# Minibinder substitutions at the surface of a DUF6998 protein

Target, a DUF6998 domain-containing protein from a Chloroflexia bacterium (possibly a single domain): MDELRARKLIRSANNPVADYAEGLVAAKLDLTLAPGATPGYDAIGRDGTKYQIKARRLRPERPSRQLSAIRNLEKGSFDQLIVVLFDQTFNIEEMWQLPFDVVRDYATYRSHVNAHILNARGAVLADPRSRRLV

Starting minibinder, 85 residues: SRDAQRRLFRRIAEKYREIIPSEPEVSSDFVSDLLRVLFKILRRYRGDSAVDELEREYRREFVSEGRSFGAREVIEMLERLLRAA

Folding the sequences together gives this model.
Amino acid sequence: MDELRARKLIRSANNPVADYAEGLVAAKLDLTLAPGATPGYDAIGRDGTKYQIKARRLRPERPSRQLSAIRNLEKGSFDQLIVVLFDQTFNIEEMWQLPFDVVRDYATYRSHVNAHILNARGAVLADPRSRRLV
Amino acid sequence: SRDAQRRLFRRIAEKYREIIPSEPEVSSDFVSDLLRVLFKILRRYRGDSAVDELEREYRREFVSEGRSFGAREVIEMLERLLRAA
């Protein structure tokens, strides 16, 4: 039980990169961060828009832009996904806003993780519904 | 603003101070990321010259490839950082 909880807390739900990104996005977009146990979204705007926030630190030797798994995508629990791509020193290189419909159209279901995976590169970012914020 | 950055620093540090006691061990990669984030925020309201040597000391002490840390070590680190903030 404790080992499973520890793995869950440290590996999947609790990491400092995500926490920093949430703080930065909330400040930039004037959002209220959801309580830590809230499923499906991370923040909410003044108009009630629900945001999920995903971040990745880009490394030159490993330039993956794959985001962490999106669980239960079909439930439509968020309206917008904010993607934050940091450089090695935690400066923001890119910030994107992707509507839920874009996320749904481009994310790929992976059975071994039982979740959808989205790569923050290529066609999804070129989609006319996607907006670069930084 | 400096106040917003100070609040963010404390929010993150206090979150992990609260969570870490229930963890059997903490990886070097996690500690490295946590330190990078906390010092990035600290620099924004304390300035680079105030934190350069402090960050080098913390990274020397707590960042070691392949090592894991006990919860007590990480809690002491966070408490030291909160006092320095």
């Amino acid at each position: 039980m404790d080992e499973l909880r520890a793995r869950k807390l440290i590996r999947s739900a609790n990491n400092p990169v995500a926490d920093y990104a949430e703080g930065l996005v909330a400040a930039k977009l004037d959002l209220t961060l959801a309580p830590g146990a809230t499923p499906g979204y991370d923040a909410i705007g003044r108009d009630g828009t629900k945001y999920q926030i995903k971040a990745r630190r880009l490394r030159p030797e490993r330039p993956s832009r794959q985001l962490s798994a999106i669980r239960n995508l079909e439930k439509g629990s968020f309206d917008q996904l904010i993607v934050v791509l940091f450089d090695q020193t935690f400066n923001i290189e890119e910030m994107w806003q992707l509507p839920f419909d874009v996320v749904r159209d481009y994310a790929t279901y992976r059975s071994h993780v039982n979740a959808h995976i989205l790569n923050a590169r290529g066609a999804v970012l070129a989609d006319p519904r996607s907006r670069r914020l930084v | 603003s400096r106040d917003a950055q100070r609040r963010l620093f404390r929010r993150i540090a206090e979150k992990y101070r609260e969570i870490i006691p229930s963890e059997p061990e903490v990886s070097s990669d996690f500690v490295s990321d946590l330190l990078r984030v906390l010092f990035k925020i600290l620099r924004r309201y304390r300035g680079d010259s105030a934190v350069d040597e402090l960050e080098r000391e913390y990274r020397r002490e707590f960042v070691s490839e392949g090592r894991s840390f006990g919860a007590r070590e990480v809690i002491e680190m966070l408490e030291r950082l909160l006092r320095a903030a």

The site comprises target loop residues N14 and N15, a helical stretch including P16, V17, D19 and Y20, and neighbouring R57, R59, F90 and N91. The binder faces it mainly with helices 1 and 2. All structures and binding outcomes here are computed, and none is measured. Each mutant is compared with the reference, the best design up to that point. Substitutions always refer to the binder.

## Contacts along the target's N14–G23 segment

The combination of I12L and K15Q in helix 1 with S64E in a loop sharply decreases predicted affinity. In the reference, I12 rests against target D19, while K15 forms a salt bridge with D19 and a hydrogen bond to target N14. S64 has no stable contact. Glutamine cannot keep the charge pairing, but the mutant has no reliable pose, so the cause is uncertain.

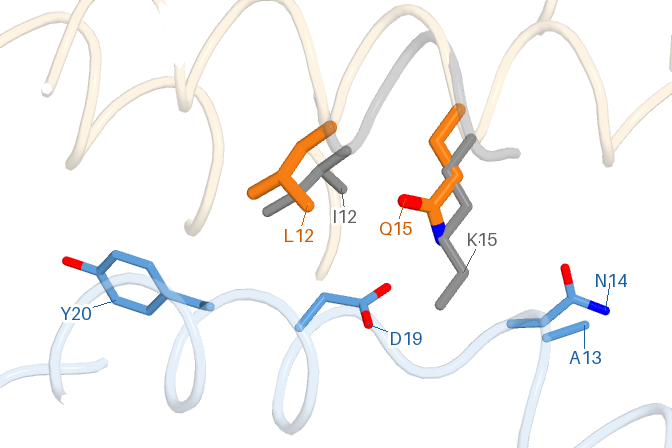
K15Q and I12L near target N14 and D19, with old side chains gray, new ones orange and target residues blue. In every panel, a dashed line is a polar contact in that particular model; the text goes by what most predictions agree on, which may be fewer bonds.

F30Y, in helix 2, is predicted to be deleterious. Phenylalanine packs against target P16, whereas tyrosine hydrogen-bonds to the target backbone at N14. The polar contact apparently does not repay the lost nonpolar packing.

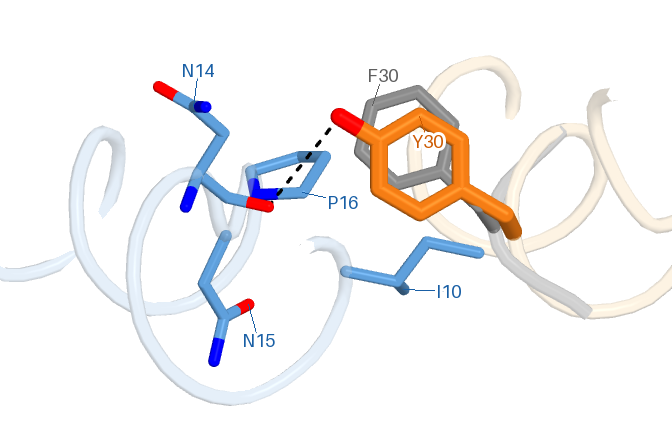
F30Y beside target N14 and P16.

With Y16F in helix 1, the modelled interface deteriorates greatly. Phenylalanine still lies against target N14, N15 and P16, but loses the tyrosine's hydrogen bonds to D19 and the N15 backbone. Since only a hydroxyl is removed, these bonds are probably central.

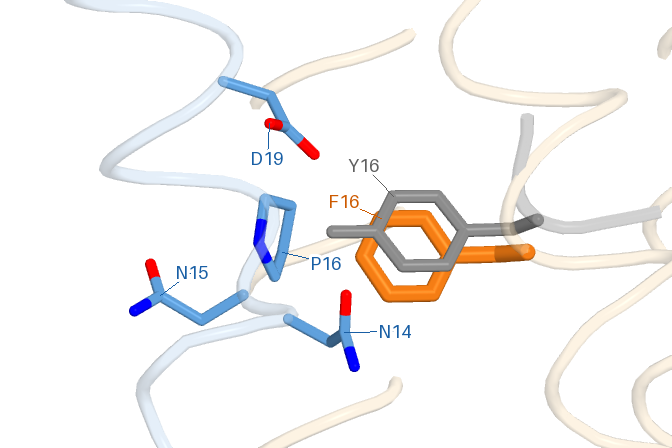
Y16F with target N14, N15, P16 and D19.

The helix 1 mutant L8Y is a much poorer predicted binder. Tyrosine keeps contact with target G23 and hydrogen-bonds to the D19 backbone, but gives up leucine's packing on target Y20. The larger, more polar side chain may fit this surface badly.

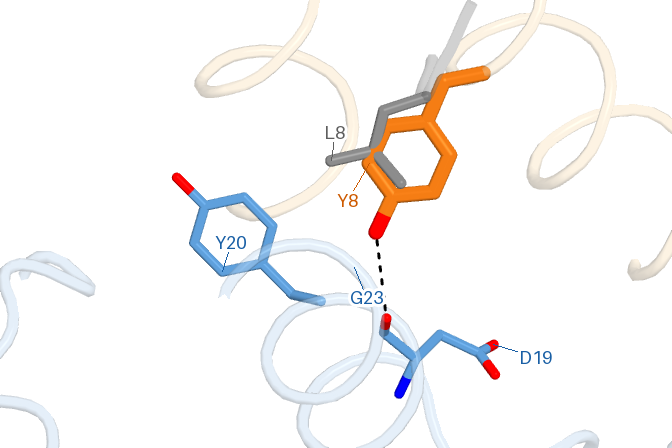
L8Y near target D19, Y20 and G23.

Y16I causes a large decrease in predicted affinity. The binder adopts a different pose, with isoleucine against target A126 instead of the N14–D19 segment. Lacking both ring and hydroxyl, it seems unable to anchor the original arrangement.

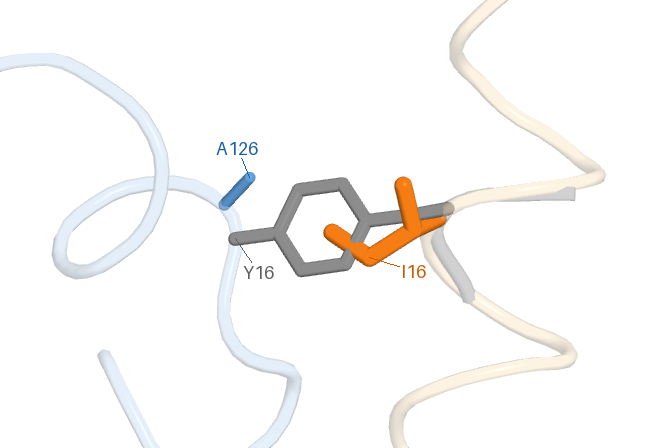
Y16I near target A126, with the old binder overlaid on the new pose.

## Helix 3 and charged positions at the interface

Predicted affinity increases with E61R in helix 3, and this mutant becomes the reference. Neither side chain contacts the target consistently. Elsewhere, binder I12 gains packing on target Y20 and binder D33 on target V17, while binder V37 loses target P16. The effect appears indirect, and the contacts do not establish its cause.

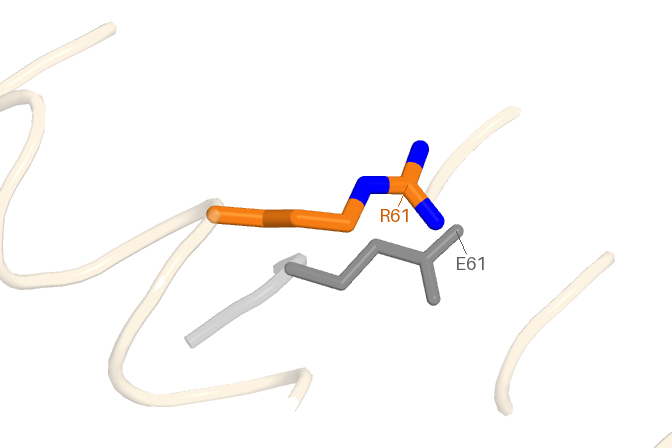
E61R, with no target residue close enough to be drawn.

Together, K15R, E23R and I41M are predicted to be strongly deleterious. R15 keeps the salt bridge to target D19 but loses lysine's other contacts. In the loop after helix 1, E23 lay against target L9, whereas R23 approaches target R11, where the like charges may repel. M41, in helix 2, packs on target Y20 as isoleucine did.

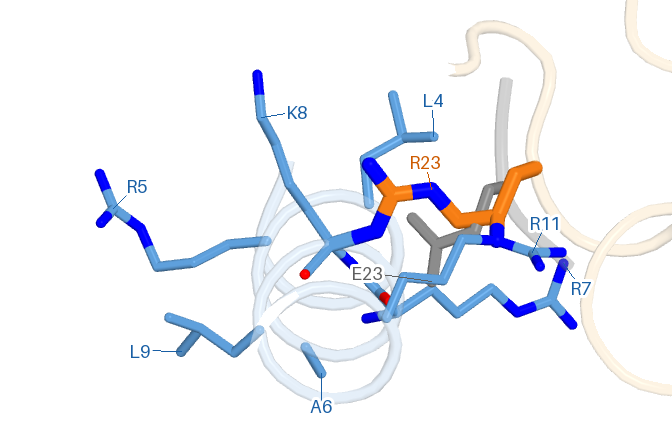
E23R near target R7, L9 and R11.

K15R alone gives a poorer predicted binder, though by a smaller margin, suggesting that E23R or I41M adds to the preceding loss. The salt bridge survives, but packing on target N14 and D19 and a hydrogen bond to the target A13 backbone disappear. Positive charge thus seems insufficient without lysine's fit.

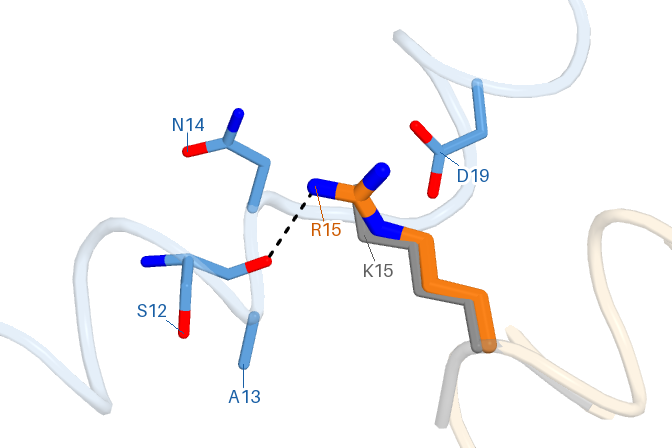
K15R beside target A13, N14 and D19.

The modelled interface deteriorates severely when Y16E is combined with K40E and R44K in helix 2. Glutamate at 16 replaces the tyrosine's hydrogen bonds with a negative charge beside target D19. Position 40 loses its packing on target Y20, F90 and N91 and its hydrogen bond to N91, and position 44 no longer hydrogen-bonds to Y20. Any of these changes could contribute.

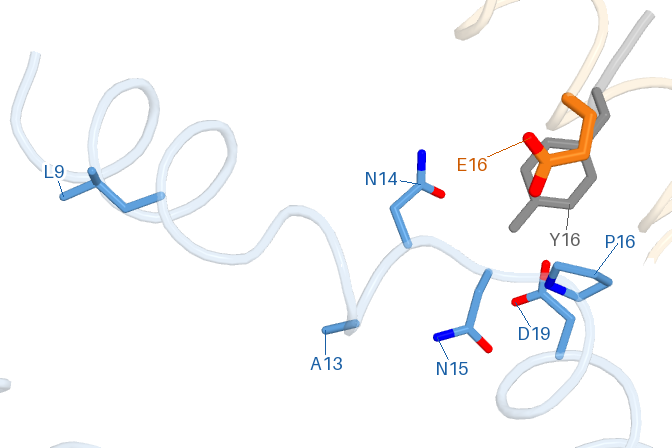
Y16E with target N15, P16 and D19.

## Helix 2 and the adjoining loop

The set R36G, V37I and E55D is predicted to be beneficial, and all three join E61R in the reference. Glycine removes a positive charge near target R57, at the cost of a hydrogen bond to the target Q88 backbone and most contact with F90. Isoleucine extends valine's packing on target Y20 and F90 to P16 and V17. Position 55, in helix 3, remains without a stable contact.

Nearby, binder D29 gains a salt bridge to target R59 and binder S32 a hydrogen bond to R57. Relief of charge repulsion is a plausible explanation, although this mutant cannot apportion the gain.

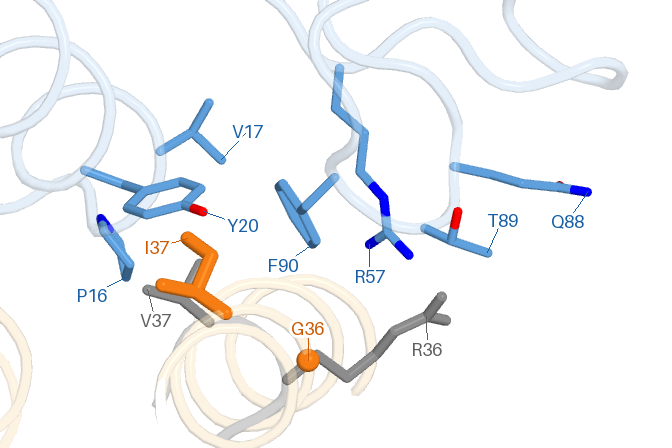
V37I and R36G with target P16, V17, Y20, R57 and F90.

E23F is predicted to be neutral and is not retained. Glutamate only grazes target I10, and phenylalanine only grazes target N14, so this loop position seems to offer a ring little to pack against.

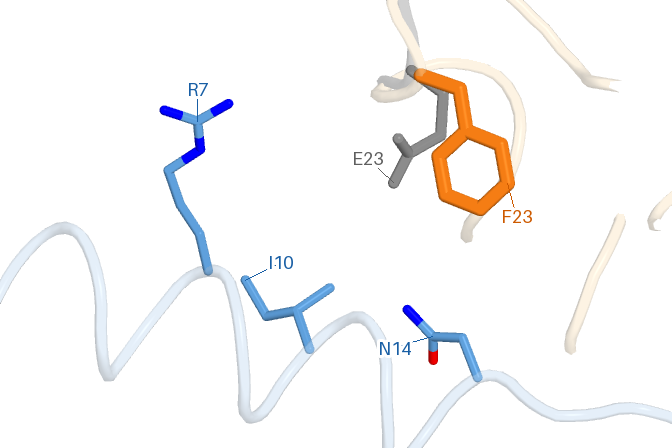
E23F near target I10 and N14.

The reversion I37V leaves predicted affinity essentially unchanged, and isoleucine stays in the reference. Valine loses target P16 and V17 but keeps Y20 and F90. The extra reach of isoleucine is therefore unlikely to explain the earlier gain by itself.

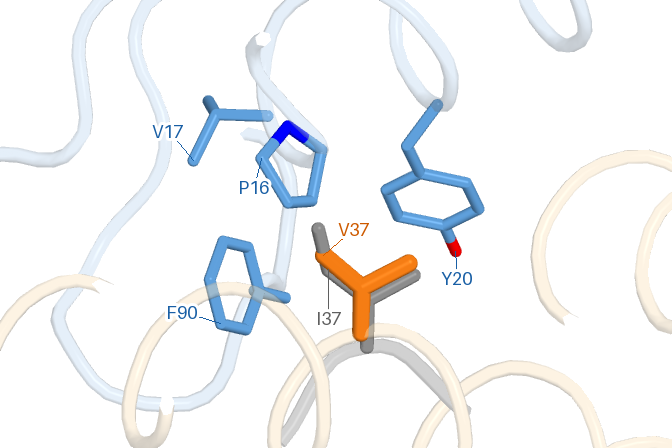
I37V with target P16, V17, Y20 and F90.

The mutant carrying I12L, F30L and I37F is a poorer predicted binder. L12 shifts from target D19 and Y20 to P16, and L30 keeps phenylalanine's contact with P16. F37 reaches target F86 but loses P16. All three remain hydrophobic, which points to shape as the difficulty.

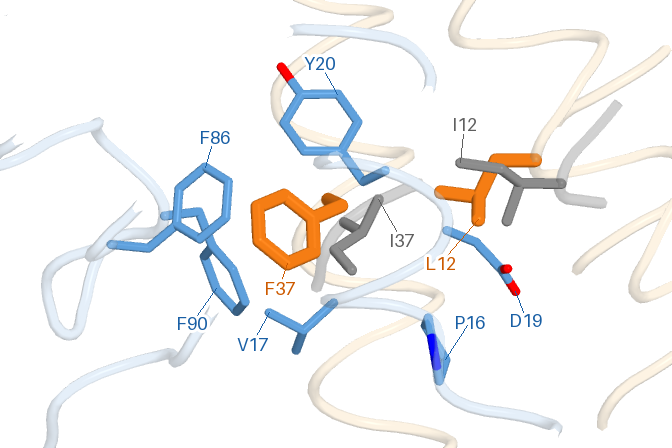
I37F and I12L near target P16, D19, Y20, F86 and F90.

I37F on its own also decreases predicted affinity, so it could account for much of that result. The ring again trades target P16 for F86, and binder D33 again loses its packing on target F90. Given the tolerance of valine and isoleucine, phenylalanine is probably too bulky here.

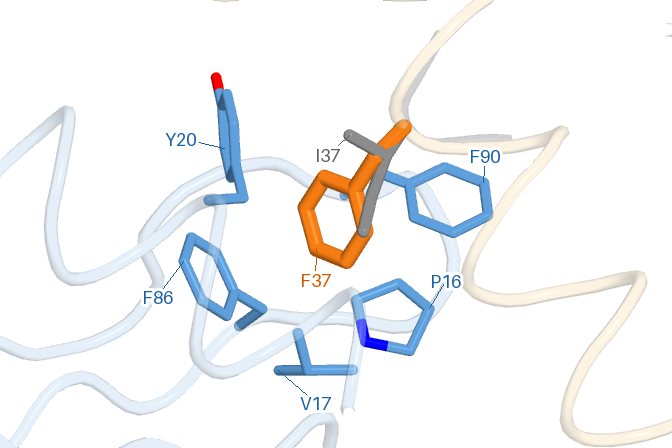
I37F among target P16, V17, Y20, F86 and F90.

## Polar contacts of helices 1 and 2

K15P, I19M and D29N are jointly predicted to be deleterious. Proline loses lysine's bonds to target N14 and D19 and may distort helix 1. Residue 19 moves from target N14 to A13. In helix 2, neutral N29 cannot keep aspartate's salt bridges to target R59 and R62. Lost charge pairing on both helices is a likely contributor.

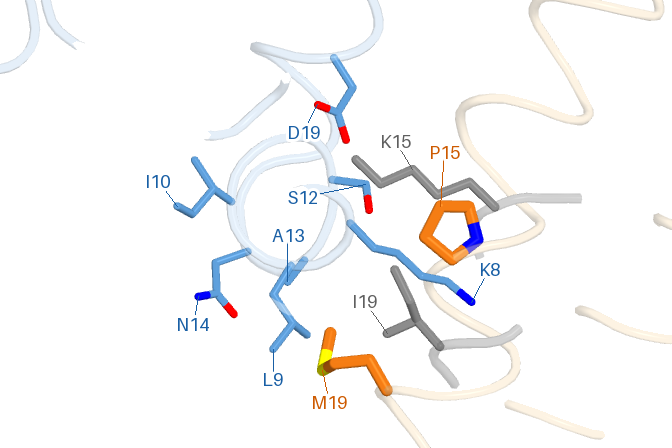
K15P and I19M near target A13, N14 and D19.

Predicted affinity decreases steeply with the loop substitutions P24A and E25L plus D33Y in helix 2. The loop positions have at most marginal contacts before and after. Y33 packs on target P16, V17 and R57, but forfeits aspartate's salt bridges to R57 and R59. Binder D29 also loses target R62, and binder S32 its bond to R57. Disruption of this polar network may dominate, although D33Y is not isolated.

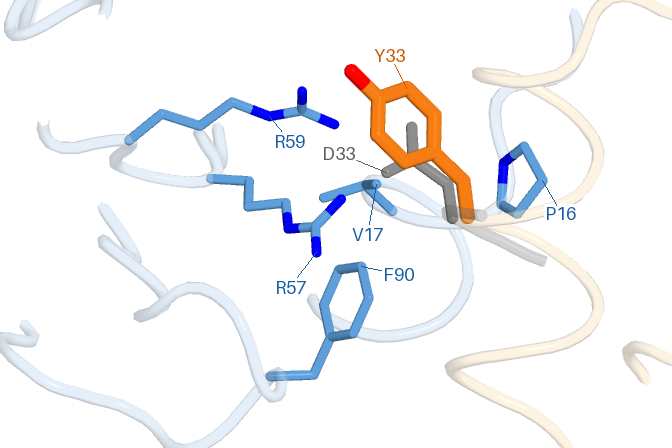
D33Y with target P16, V17, R57 and R59.

R11K, in helix 1, has no appreciable effect on the modelled interface and is not carried forward. Arginine's hydrogen bond to the target D19 backbone gives way to a glancing contact with target L33, so that bond appears dispensable.

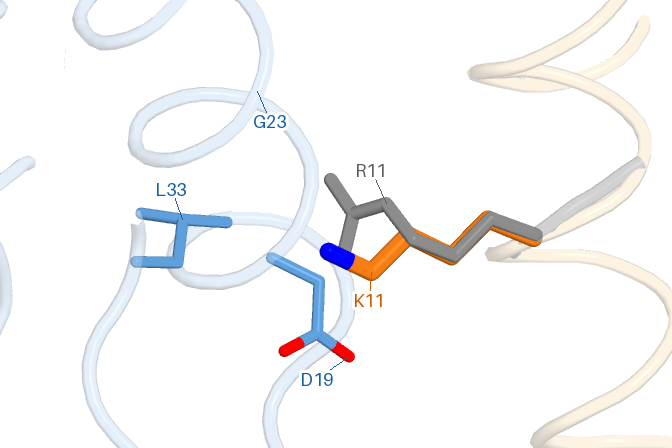
R11K near target D19 and L33.

With L8W, R11H and D33E, the modelled interface deteriorates. W8 adds target G23 and L24 to leucine's contact with Y20, but binder I12 loses Y20, and H11 has no stable contact. E33 remains negative yet loses the salt bridges to target R57 and R59. Crowding at 8 or excess length at 33 could be responsible.

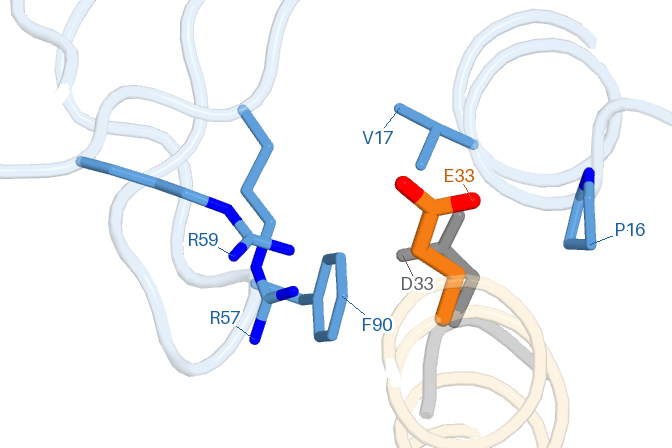
D33E with target V17, R57, R59 and F90.

## The interface as a whole

The best design carries R36G, V37I, E55D and E61R. It is a much better predicted binder than the starting design, and its interface is modelled with confidence.

Final sequence: SRDAQRRLFRRIAEKYREIIPSEPEVSSDFVSDLLGILFKILRRYRGDSAVDELDREYRRRFVSEGRSFGAREVIEMLERLLRAA

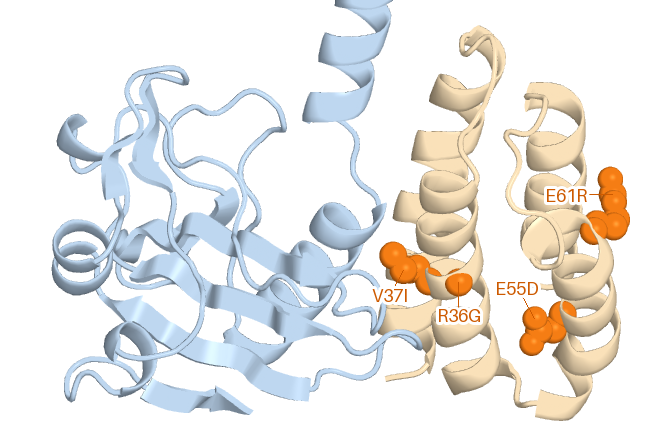
The final complex, with the target pale blue, the binder pale orange and side chains that differ from the start as orange spheres.

On helix 1, the predictions favor tyrosine at 16, hydrogen-bonded to target D19 and the N15 backbone, and lysine at 15, paired with D19. Target P16, V17, Y20 and F90 form a largely nonpolar surface, covered by binder L8, I12, F30, L34, I41 and a β-branched aliphatic residue at 37. On helix 2, the favored design sets aspartates at 29 and 33 against target R57, R59 and R62, with S32 bonded to R57 and K40 to target N91. The evidence for these polar residues comes only from combined substitutions.

The predictions argue against removing the hydroxyl at 16, replacing lysine at 15 even with arginine, introducing tyrosine at 8 or 30, or placing phenylalanine at 37. More tentatively, they disfavor like charges near target D19, R11 and R57.